# Mutating a nanobody against a chitin-binding type-4 domain

A tyrosine on one of the target's strands lay where the starting nanobody's CDR1 and CDR3 loops met, offering a ring to pack against and a hydroxyl for hydrogen bonding. The target was a chitin-binding type-4 domain-containing protein from Agaricomycetes, possibly a single domain of it.

Target sequence: MFTKCFLITALAAIGASAHGVVTTPTPRGTGSTHKAACGAAVAKKLTDDLTGPIENSLAVVDSSTTDACNLLQCRGFTYADNKAKVQTYSVGDVVDFEIDLVAHHTGYANVSVIDLASNTAIERLFTWPVYADSTLGPSKWPKNDTEFSVTIPDVSSECATAGACAIQWFWYATENSQTYESCVDFVIG

Starting nanobody: QVQLVESGGGVVQAGGSLRLSCAASGSIFEILYMAWYRQAPGNVRRLVAAIVINDGSTNYEDSVRGRFTISRDNAENTVSLQMNSLKPEDTAIYYCNVYVPGSGPALGYDSWGQGTQVTVSS

Computed backbone of the complex, before any changes:
Amino acid sequence: MFTKCFLITALAAIGASAHGVVTTPTPRGTGSTHKAACGAAVAKKLTDDLTGPIENSLAVVDSSTTDACNLLQCRGFTYADNKAKVQTYSVGDVVDFEIDLVAHHTGYANVSVIDLASNTAIERLFTWPVYADSTLGPSKWPKNDTEFSVTIPDVSSECATAGACAIQWFWYATENSQTYESCVDFVIG
Amino acid sequence: QVQLVESGGGVVQAGGSLRLSCAASGSIFEILYMAWYRQAPGNVRRLVAAIVINDGSTNYEDSVRGRFTISRDNAENTVSLQMNSLKPEDTAIYYCNVYVPGSGPALGYDSWGQGTQVTVSS
Repeated sequence: MFTKCFLITALAAIGASAHGVVTTPTPRGTGSTHKAACGAAVAKKLTDDLTGPIENSLAVVDSSTTDACNLLQCRGFTYADNKAKVQTYSVGDVVDFEIDLVAHHTGYANVSVIDLASNTAIERLFTWPVYADSTLGPSKWPKNDTEFSVTIPDVSSECATAGACAIQWFWYATENSQTYESCVDFVIG
Repeated sequence: QVQLVESGGGVVQAGGSLRLSCAASGSIFEILYMAWYRQAPGNVRRLVAAIVINDGSTNYEDSVRGRFTISRDNAENTVSLQMNSLKPEDTAIYYCNVYVPGSGPALGYDSWGQGTQVTVSS
């Protein structure tokens, strides 16, 4: 009895977090540049659960965490570690996205083309004023929370060089103050 | 963008104390994390102490643990660093850092203060 109550309490503490990640197109992951910038503990936390909130890594920052660790851009994952995953798109291409929403906690979300150097949104591709609505049962969940398409805008002047831009799926779960980000590297070819 | 103002730096004898303060202002939806970093000459800025806002958890680099205390003042957008038992090795420029989550129209970002000099003389 009490052992099962301990496990439920521990799982509830961990499982209270909203979880989500881009699965299609292939998103950024960790590598040596990420580990050097953020430190091993932060990088491990962010990699052990790719669906987990960025805030879980903030609990394990240490003196190996440097100012090159930019957790609010692409989860701190870097272009340098992800060169093999760069997608080549043309203006007007329709790109299908799939999101694994593991748990629903109400917040807001968007998908944007970001300028990686300046950390600014060049184009907003999709917006959810309400996302992962925890008041809805599964039969009422909007399909476009997890399956949607974006059209590649004319960002050919900004995004002509690999490493200049990424498409970022961003979700802030206001219900529990947790941030989720996944990035797809691309170039206009 | 969030603006950060550090205060409380100065010159102090070894064994002494200082209290740094960082006030965040501007258009802010929420702050995820507030931290102090320090930069010794020729080095990158490295974490000294951090507080995660949603659960209040704190982290310290090893050399300051037990001597420094990060705390959040009654105003949720202000963070302080109480530095006790100061050593010459603590001499550095101290920077406040905050993480601001994205909003509907804006990306998430981190912001830095201008820095405040702490000099510990022997």

That tyrosine was target Y172; numbering is sequential along each chain and follows no antibody scheme. All structures and effects on binding were computed rather than measured. Each variant was made from the working design, the best nanobody so far, and its mutations were kept only where stated.

## F29→Y

F29 in CDR1 had no stable contact with the target. Tyrosine left predicted binding essentially unchanged, and its added hydroxyl found no steady partner.

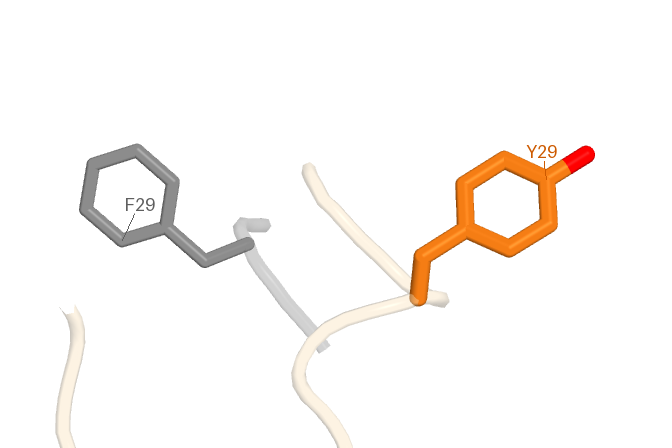
F29→Y, with the old side chain (gray) overlaid on the new (orange) and no target residue (otherwise blue) near enough to draw. The close-ups each come from a single predicted structure, whose polar contacts are dashed; some don't hold up in repeat predictions, and the text doesn't count them.

## V52→T, V100→G and D110→E

V52 in CDR2 packed against target L58, while V100 and D110 in CDR3 grazed target L72 and N70, respectively. The variant was a poorer predicted binder. T52 only brushed L58, E110 had no steady partner, and packing on target Y172, L71 and N119 was lost. A polar threonine beside leucine, or a looser CDR3, may have contributed.

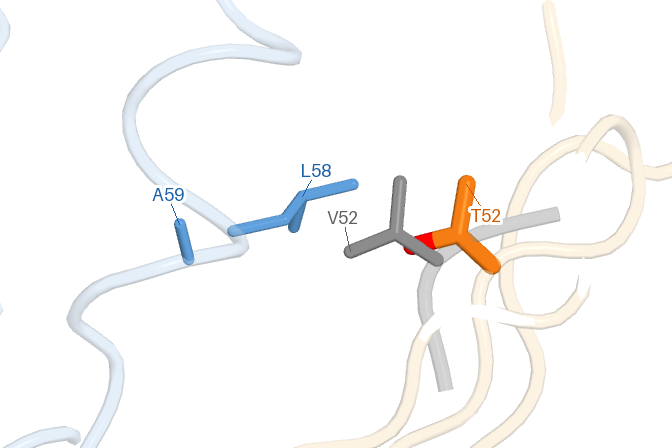
V52→T beside target L58 and A59.

## Y99→E and G102→R

In CDR3, Y99 packed against target L58, L71 and L72 and hydrogen-bonded to the C69 backbone, while the G102 backbone bonded to target Y108. The pair was predicted to weaken binding greatly. No reliable pose emerged, but a carboxylate would plausibly suit those leucines poorly.

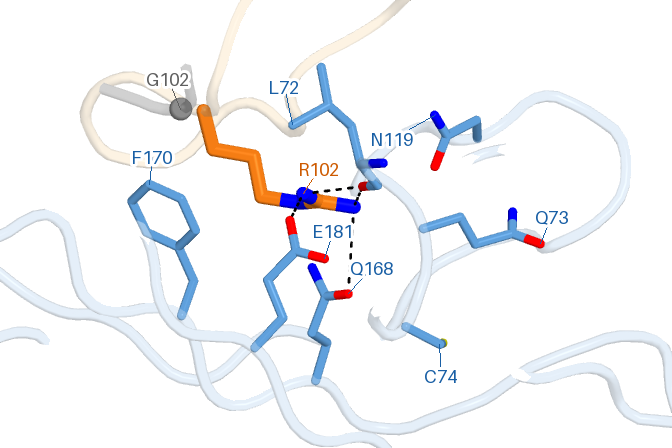
G102→R with target residues including L72, F170 and E181.

## G102→L and P105→Y

These CDR3 residues made backbone hydrogen bonds to target Y108 and R124, respectively. Replacing both gave a much poorer predicted binder, with no dependable placement. Glycine and proline have unusual backbone preferences, so the loop may have changed shape.

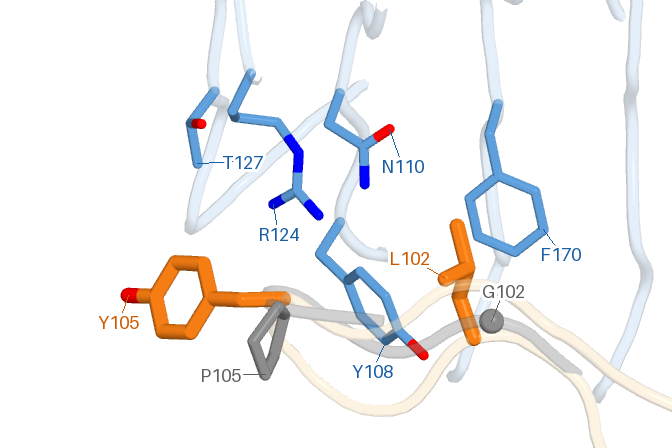
G102→L and P105→Y with target Y108, N110 and R124.

## E30→R

E30 in CDR1 hydrogen-bonded to target Y172 and S177. Arginine was predicted to weaken binding sharply. The pose was uncertain, though arginine's inability to accept bonds from those hydroxyls may have mattered in this background.

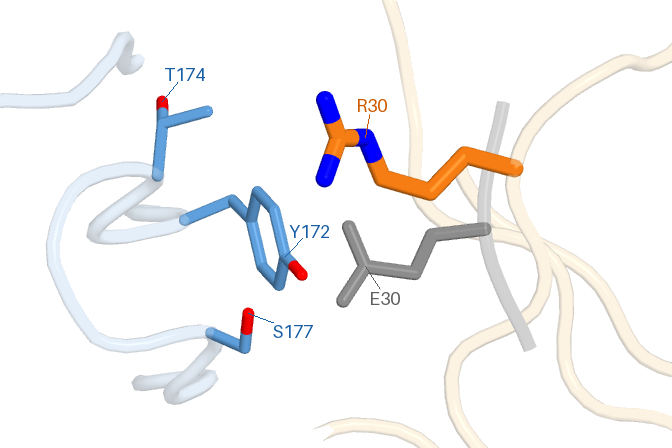
E30→R near target Y172, T174 and S177.

## L32→W, P101→I and G102→S

L32 in CDR1 lay against target E55 and Y172, P101 in CDR3 also met Y172, and G102 bonded to target Y108. This combination was a poorer predicted binder. Tryptophan may have crowded the site, but without a trustworthy pose the cause remained open.

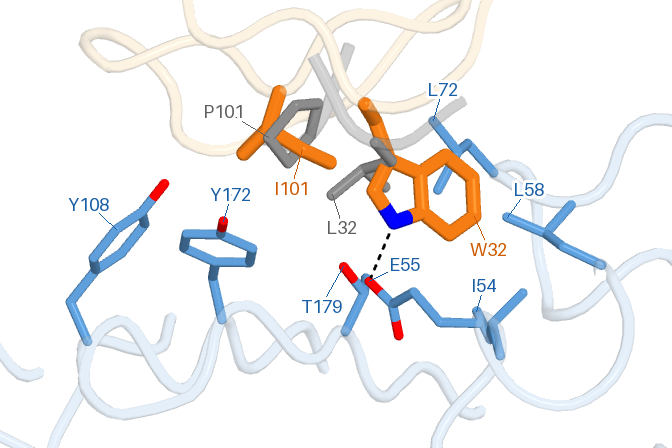
L32→W and P101→I with target residues including E55, Y108 and Y172.

## N59→M

N59 in CDR2 hydrogen-bonded to the backbone of target A59. With methionine, the nanobody was a far poorer predicted binder and could not be placed reliably. Losing the amide's hydrogen-bond donor was a likely reason.

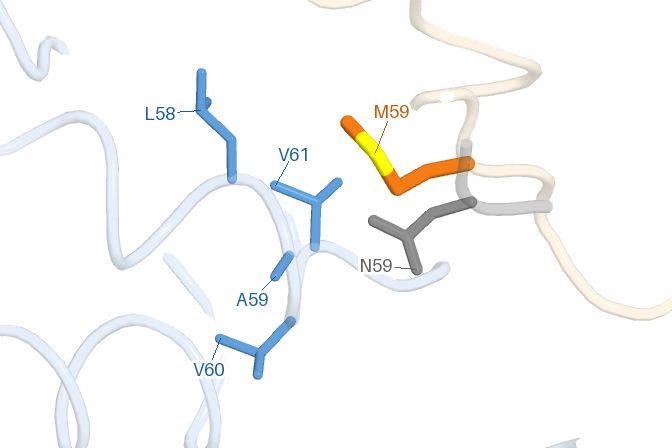
N59→M beside target L58, A59, V60 and V61.

## V100→Y

V100 made only glancing contact with target L72. Tyrosine was predicted to weaken binding. No convincing pose was available to show whether its bulk was responsible.

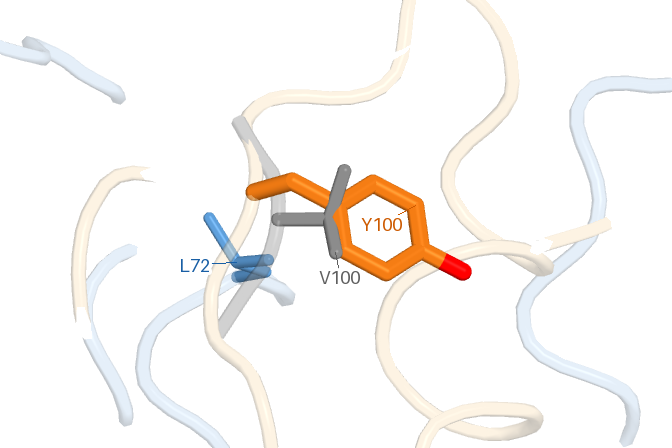
V100→Y near target L72.

## E30→Y

Tyrosine replaced the glutamate that bonded to target Y172 and S177. The result was a much poorer predicted binder with an unresolved pose. As with arginine, this suggested that the starting interface relied on the glutamate's bonds.

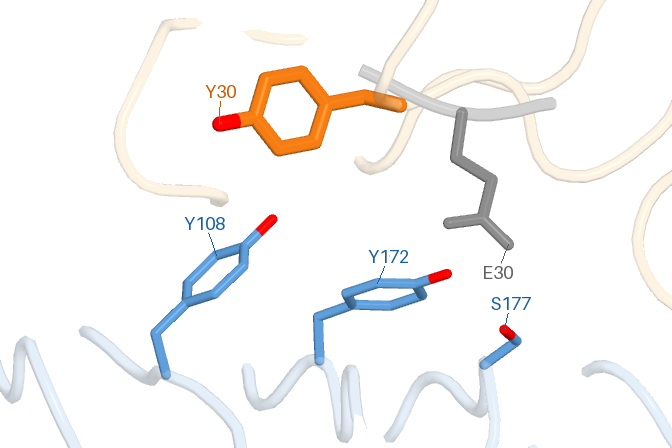
E30→Y with target Y108, Y172 and S177.

## F29→Y and D110→Q

F29 lacked a steady partner, and D110 lightly touched target N70. Together the mutations were predicted to strengthen binding greatly, and both entered the working design. Q110 hydrogen-bonded to the backbone of target C69, and framework R45 gained a backbone bond to target D67. Because Y29 still made no stable contact and had been neutral alone, the gain probably came from glutamine, which is longer than aspartate and can donate a hydrogen bond.

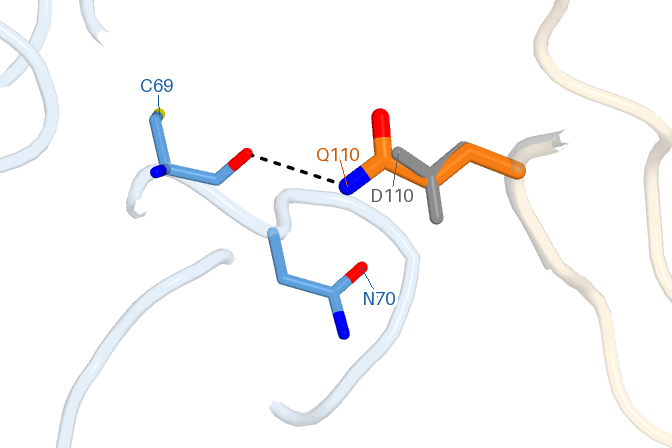
D110→Q beside target C69 and N70.

## E30→R and A106→G

E30 now bonded to and packed against target Y172, while A106 in CDR3 grazed target R124. Predicted binding stayed about level. R30 brushed target Y108 and Y172, and G106 still grazed R124. The improved interface may have depended less on E30, although compensation by G106 could not be excluded.

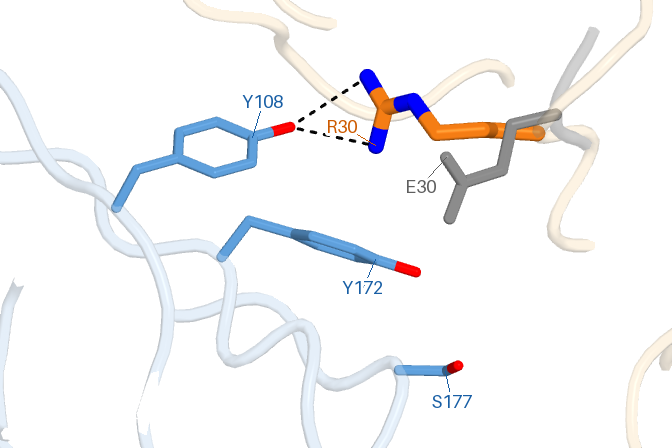
E30→R with target Y108, Y172 and S177.

## L32→E, V52→D and Y99→D

L32 rested on target Y172, V52 on target L58, and Y99 on target L71 and L72. The acidic variant was a far poorer predicted binder and had no credible pose. Burying charges against this largely nonpolar surface would probably be costly.

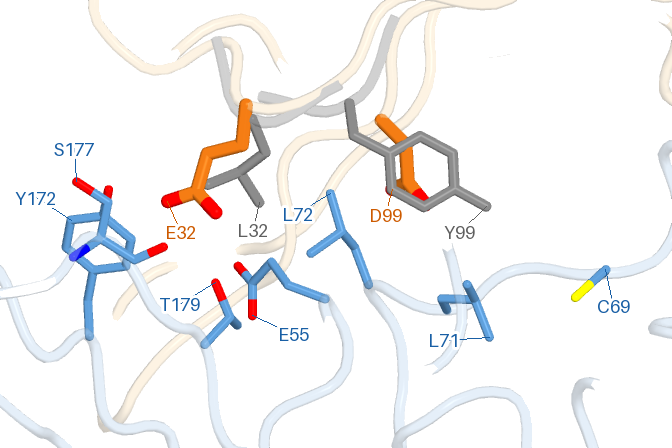
Y99→D and L32→E laid onto the earlier pose, with target E55, L71, L72 and Y172.

## G108→Q

The backbone of G108 in CDR3 hydrogen-bonded to target N119. Glutamine was predicted to weaken binding severely. It packed against target L72 and F170, but the N119 bond vanished, as did the bonds recently gained by binder R45 and Q110. Accommodating a side chain apparently displaced the loop.

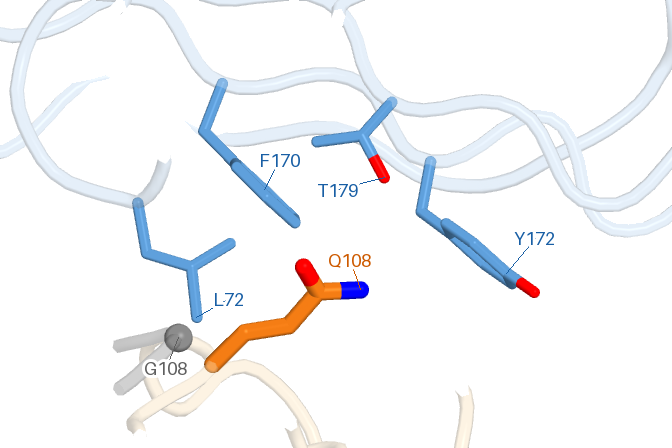
G108→Q with target L72, F170, Y172 and T179.

## L32→I

L32 packed against target Y172. Its isomer gave a better predicted binder, which became the working design. I32 lightly touched target I54, E55, L58, L72, Y172 and T179, and binder Y99 gained a hydrogen bond to the target L71 backbone. Branching nearer the backbone may have let neighbouring residues settle more favorably.

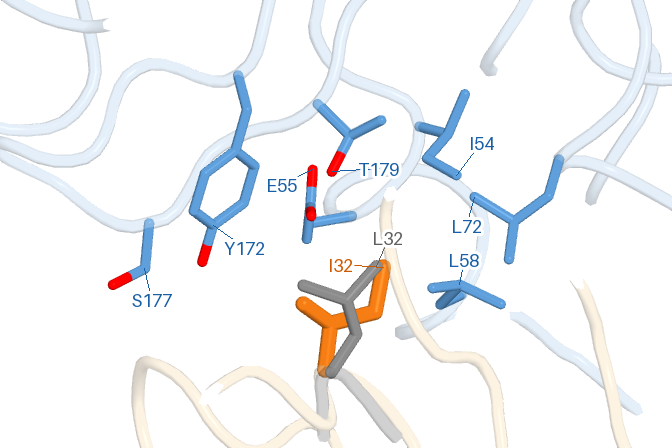
L32→I among target residues including E55, L58, L72 and Y172.

## I32→Y, Y99→V and G104→Q

I32 made those light contacts, Y99 engaged target L58, L71 and L72, and the G104 backbone in CDR3 bonded to target R124. The mutations were predicted to weaken binding greatly. Y32 bonded to target E55 and T179, and Q104 to the target W128 backbone, but V99 retained only L72. Bonds from binder R45 and N54 were also lost. The new polar contacts seemingly could not offset these losses.

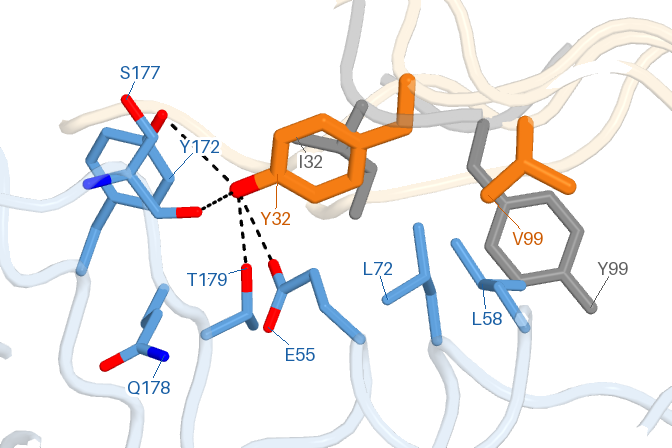
I32→Y and Y99→V with target residues including E55, L58, L72 and T179.

## E30→L, V100→A and G108→I

E30 and V100 skimmed target Y172 and L72, respectively, and G108 bonded to target N119. This variant was a much poorer predicted binder. L30 packed against target Y172 and I108 against target L72 and F170, but hydrogen bonds to target N119, D67 and L71 were lost. The resemblance to G108→Q implicated the glycine's replacement without isolating it.

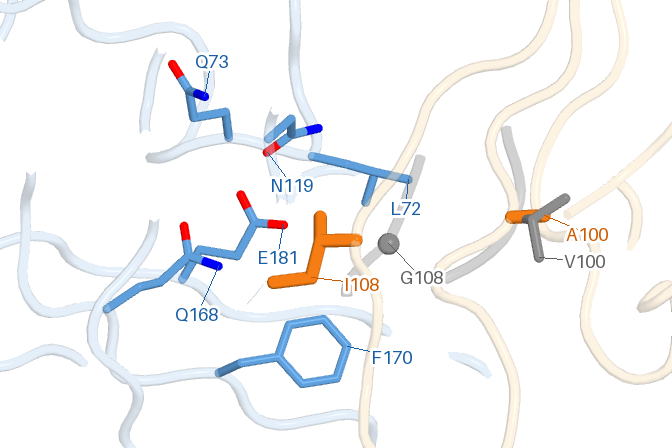
G108→I and V100→A with target residues including L72, N119 and F170.

## Y33→S, P101→I and P105→G

Y33 in CDR1 lay against target L58, P101 met target Y172, and P105 only grazed target R124. The three were predicted to strengthen binding and were carried forward. S33 kept the L58 contact, I101 reached target F170 as well as Y172, and the G105 backbone took over from G102 in bonding to target Y108. Binder Y29 now packed against target Y108 and Y172, and I32 against target E55, while L107 lost target N119. Fuller coverage of the aromatic surface may explain the joint gain.

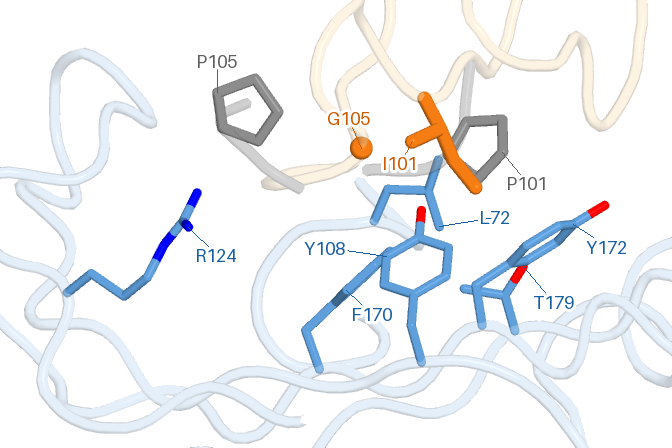
P101→I and P105→G with target residues including Y108, R124, F170 and Y172.

## A106→I

The A106 backbone now hydrogen-bonded to target N110. Isoleucine made no appreciable difference to predicted binding. It kept that bond and added packing against target R124, suggesting that the backbone mattered more here than the side chain.

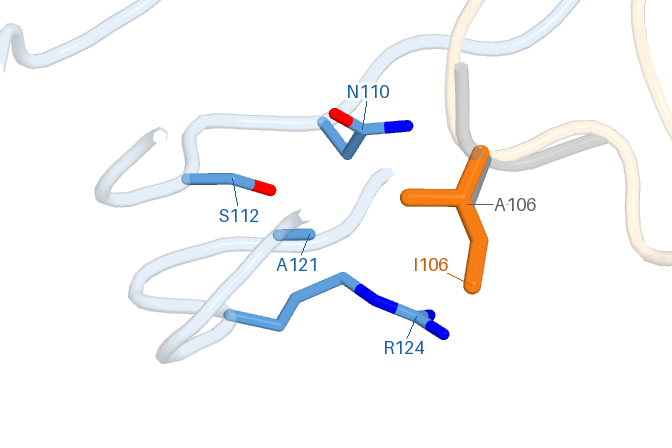
A106→I with target N110, S112, A121 and R124.

## What the predictions favored

The best design combined F29→Y, L32→I, Y33→S, P101→I, P105→G and D110→Q. It was a far better predicted binder than the start, with a confidently modelled interface.

Final nanobody: QVQLVESGGGVVQAGGSLRLSCAASGSIYEIISMAWYRQAPGNVRRLVAAIVINDGSTNYEDSVRGRFTISRDNAENTVSLQMNSLKPEDTAIYYCNVYVIGSGGALGYQSWGQGTQVTVSS

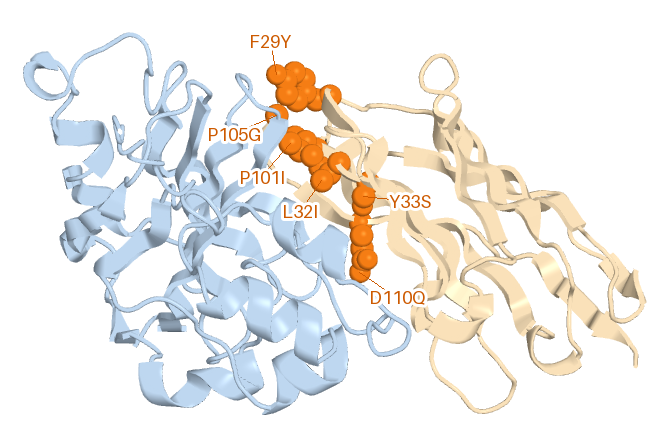
The final complex, with the target pale blue, the binder pale orange and the mutated side chains as orange spheres.

The predictions favored nonpolar cover for two target patches. Binder Y99 and V52 served the patch of target L58, L71 and L72, while binder Y29 and I101 covered the aromatic patch of target Y108, F170 and Y172. A branched aliphatic residue suited binder position 32, and serine sufficed at 33.

Around this core, they favored amides at binder positions 59 and 110 to bond to the target backbone, and glycine at 108, with 105 and 106 also bonding through their backbones. Unmutated framework residues, notably R45, R46 and L47, held the target loop from V61 to D67, and glutamate remained the safest choice at binder position 30.

The predictions disfavored acidic substitutions in the nonpolar core, tyrosine at binder position 100 and larger residues at 108. Added packing was a poor trade when it cost established hydrogen bonds.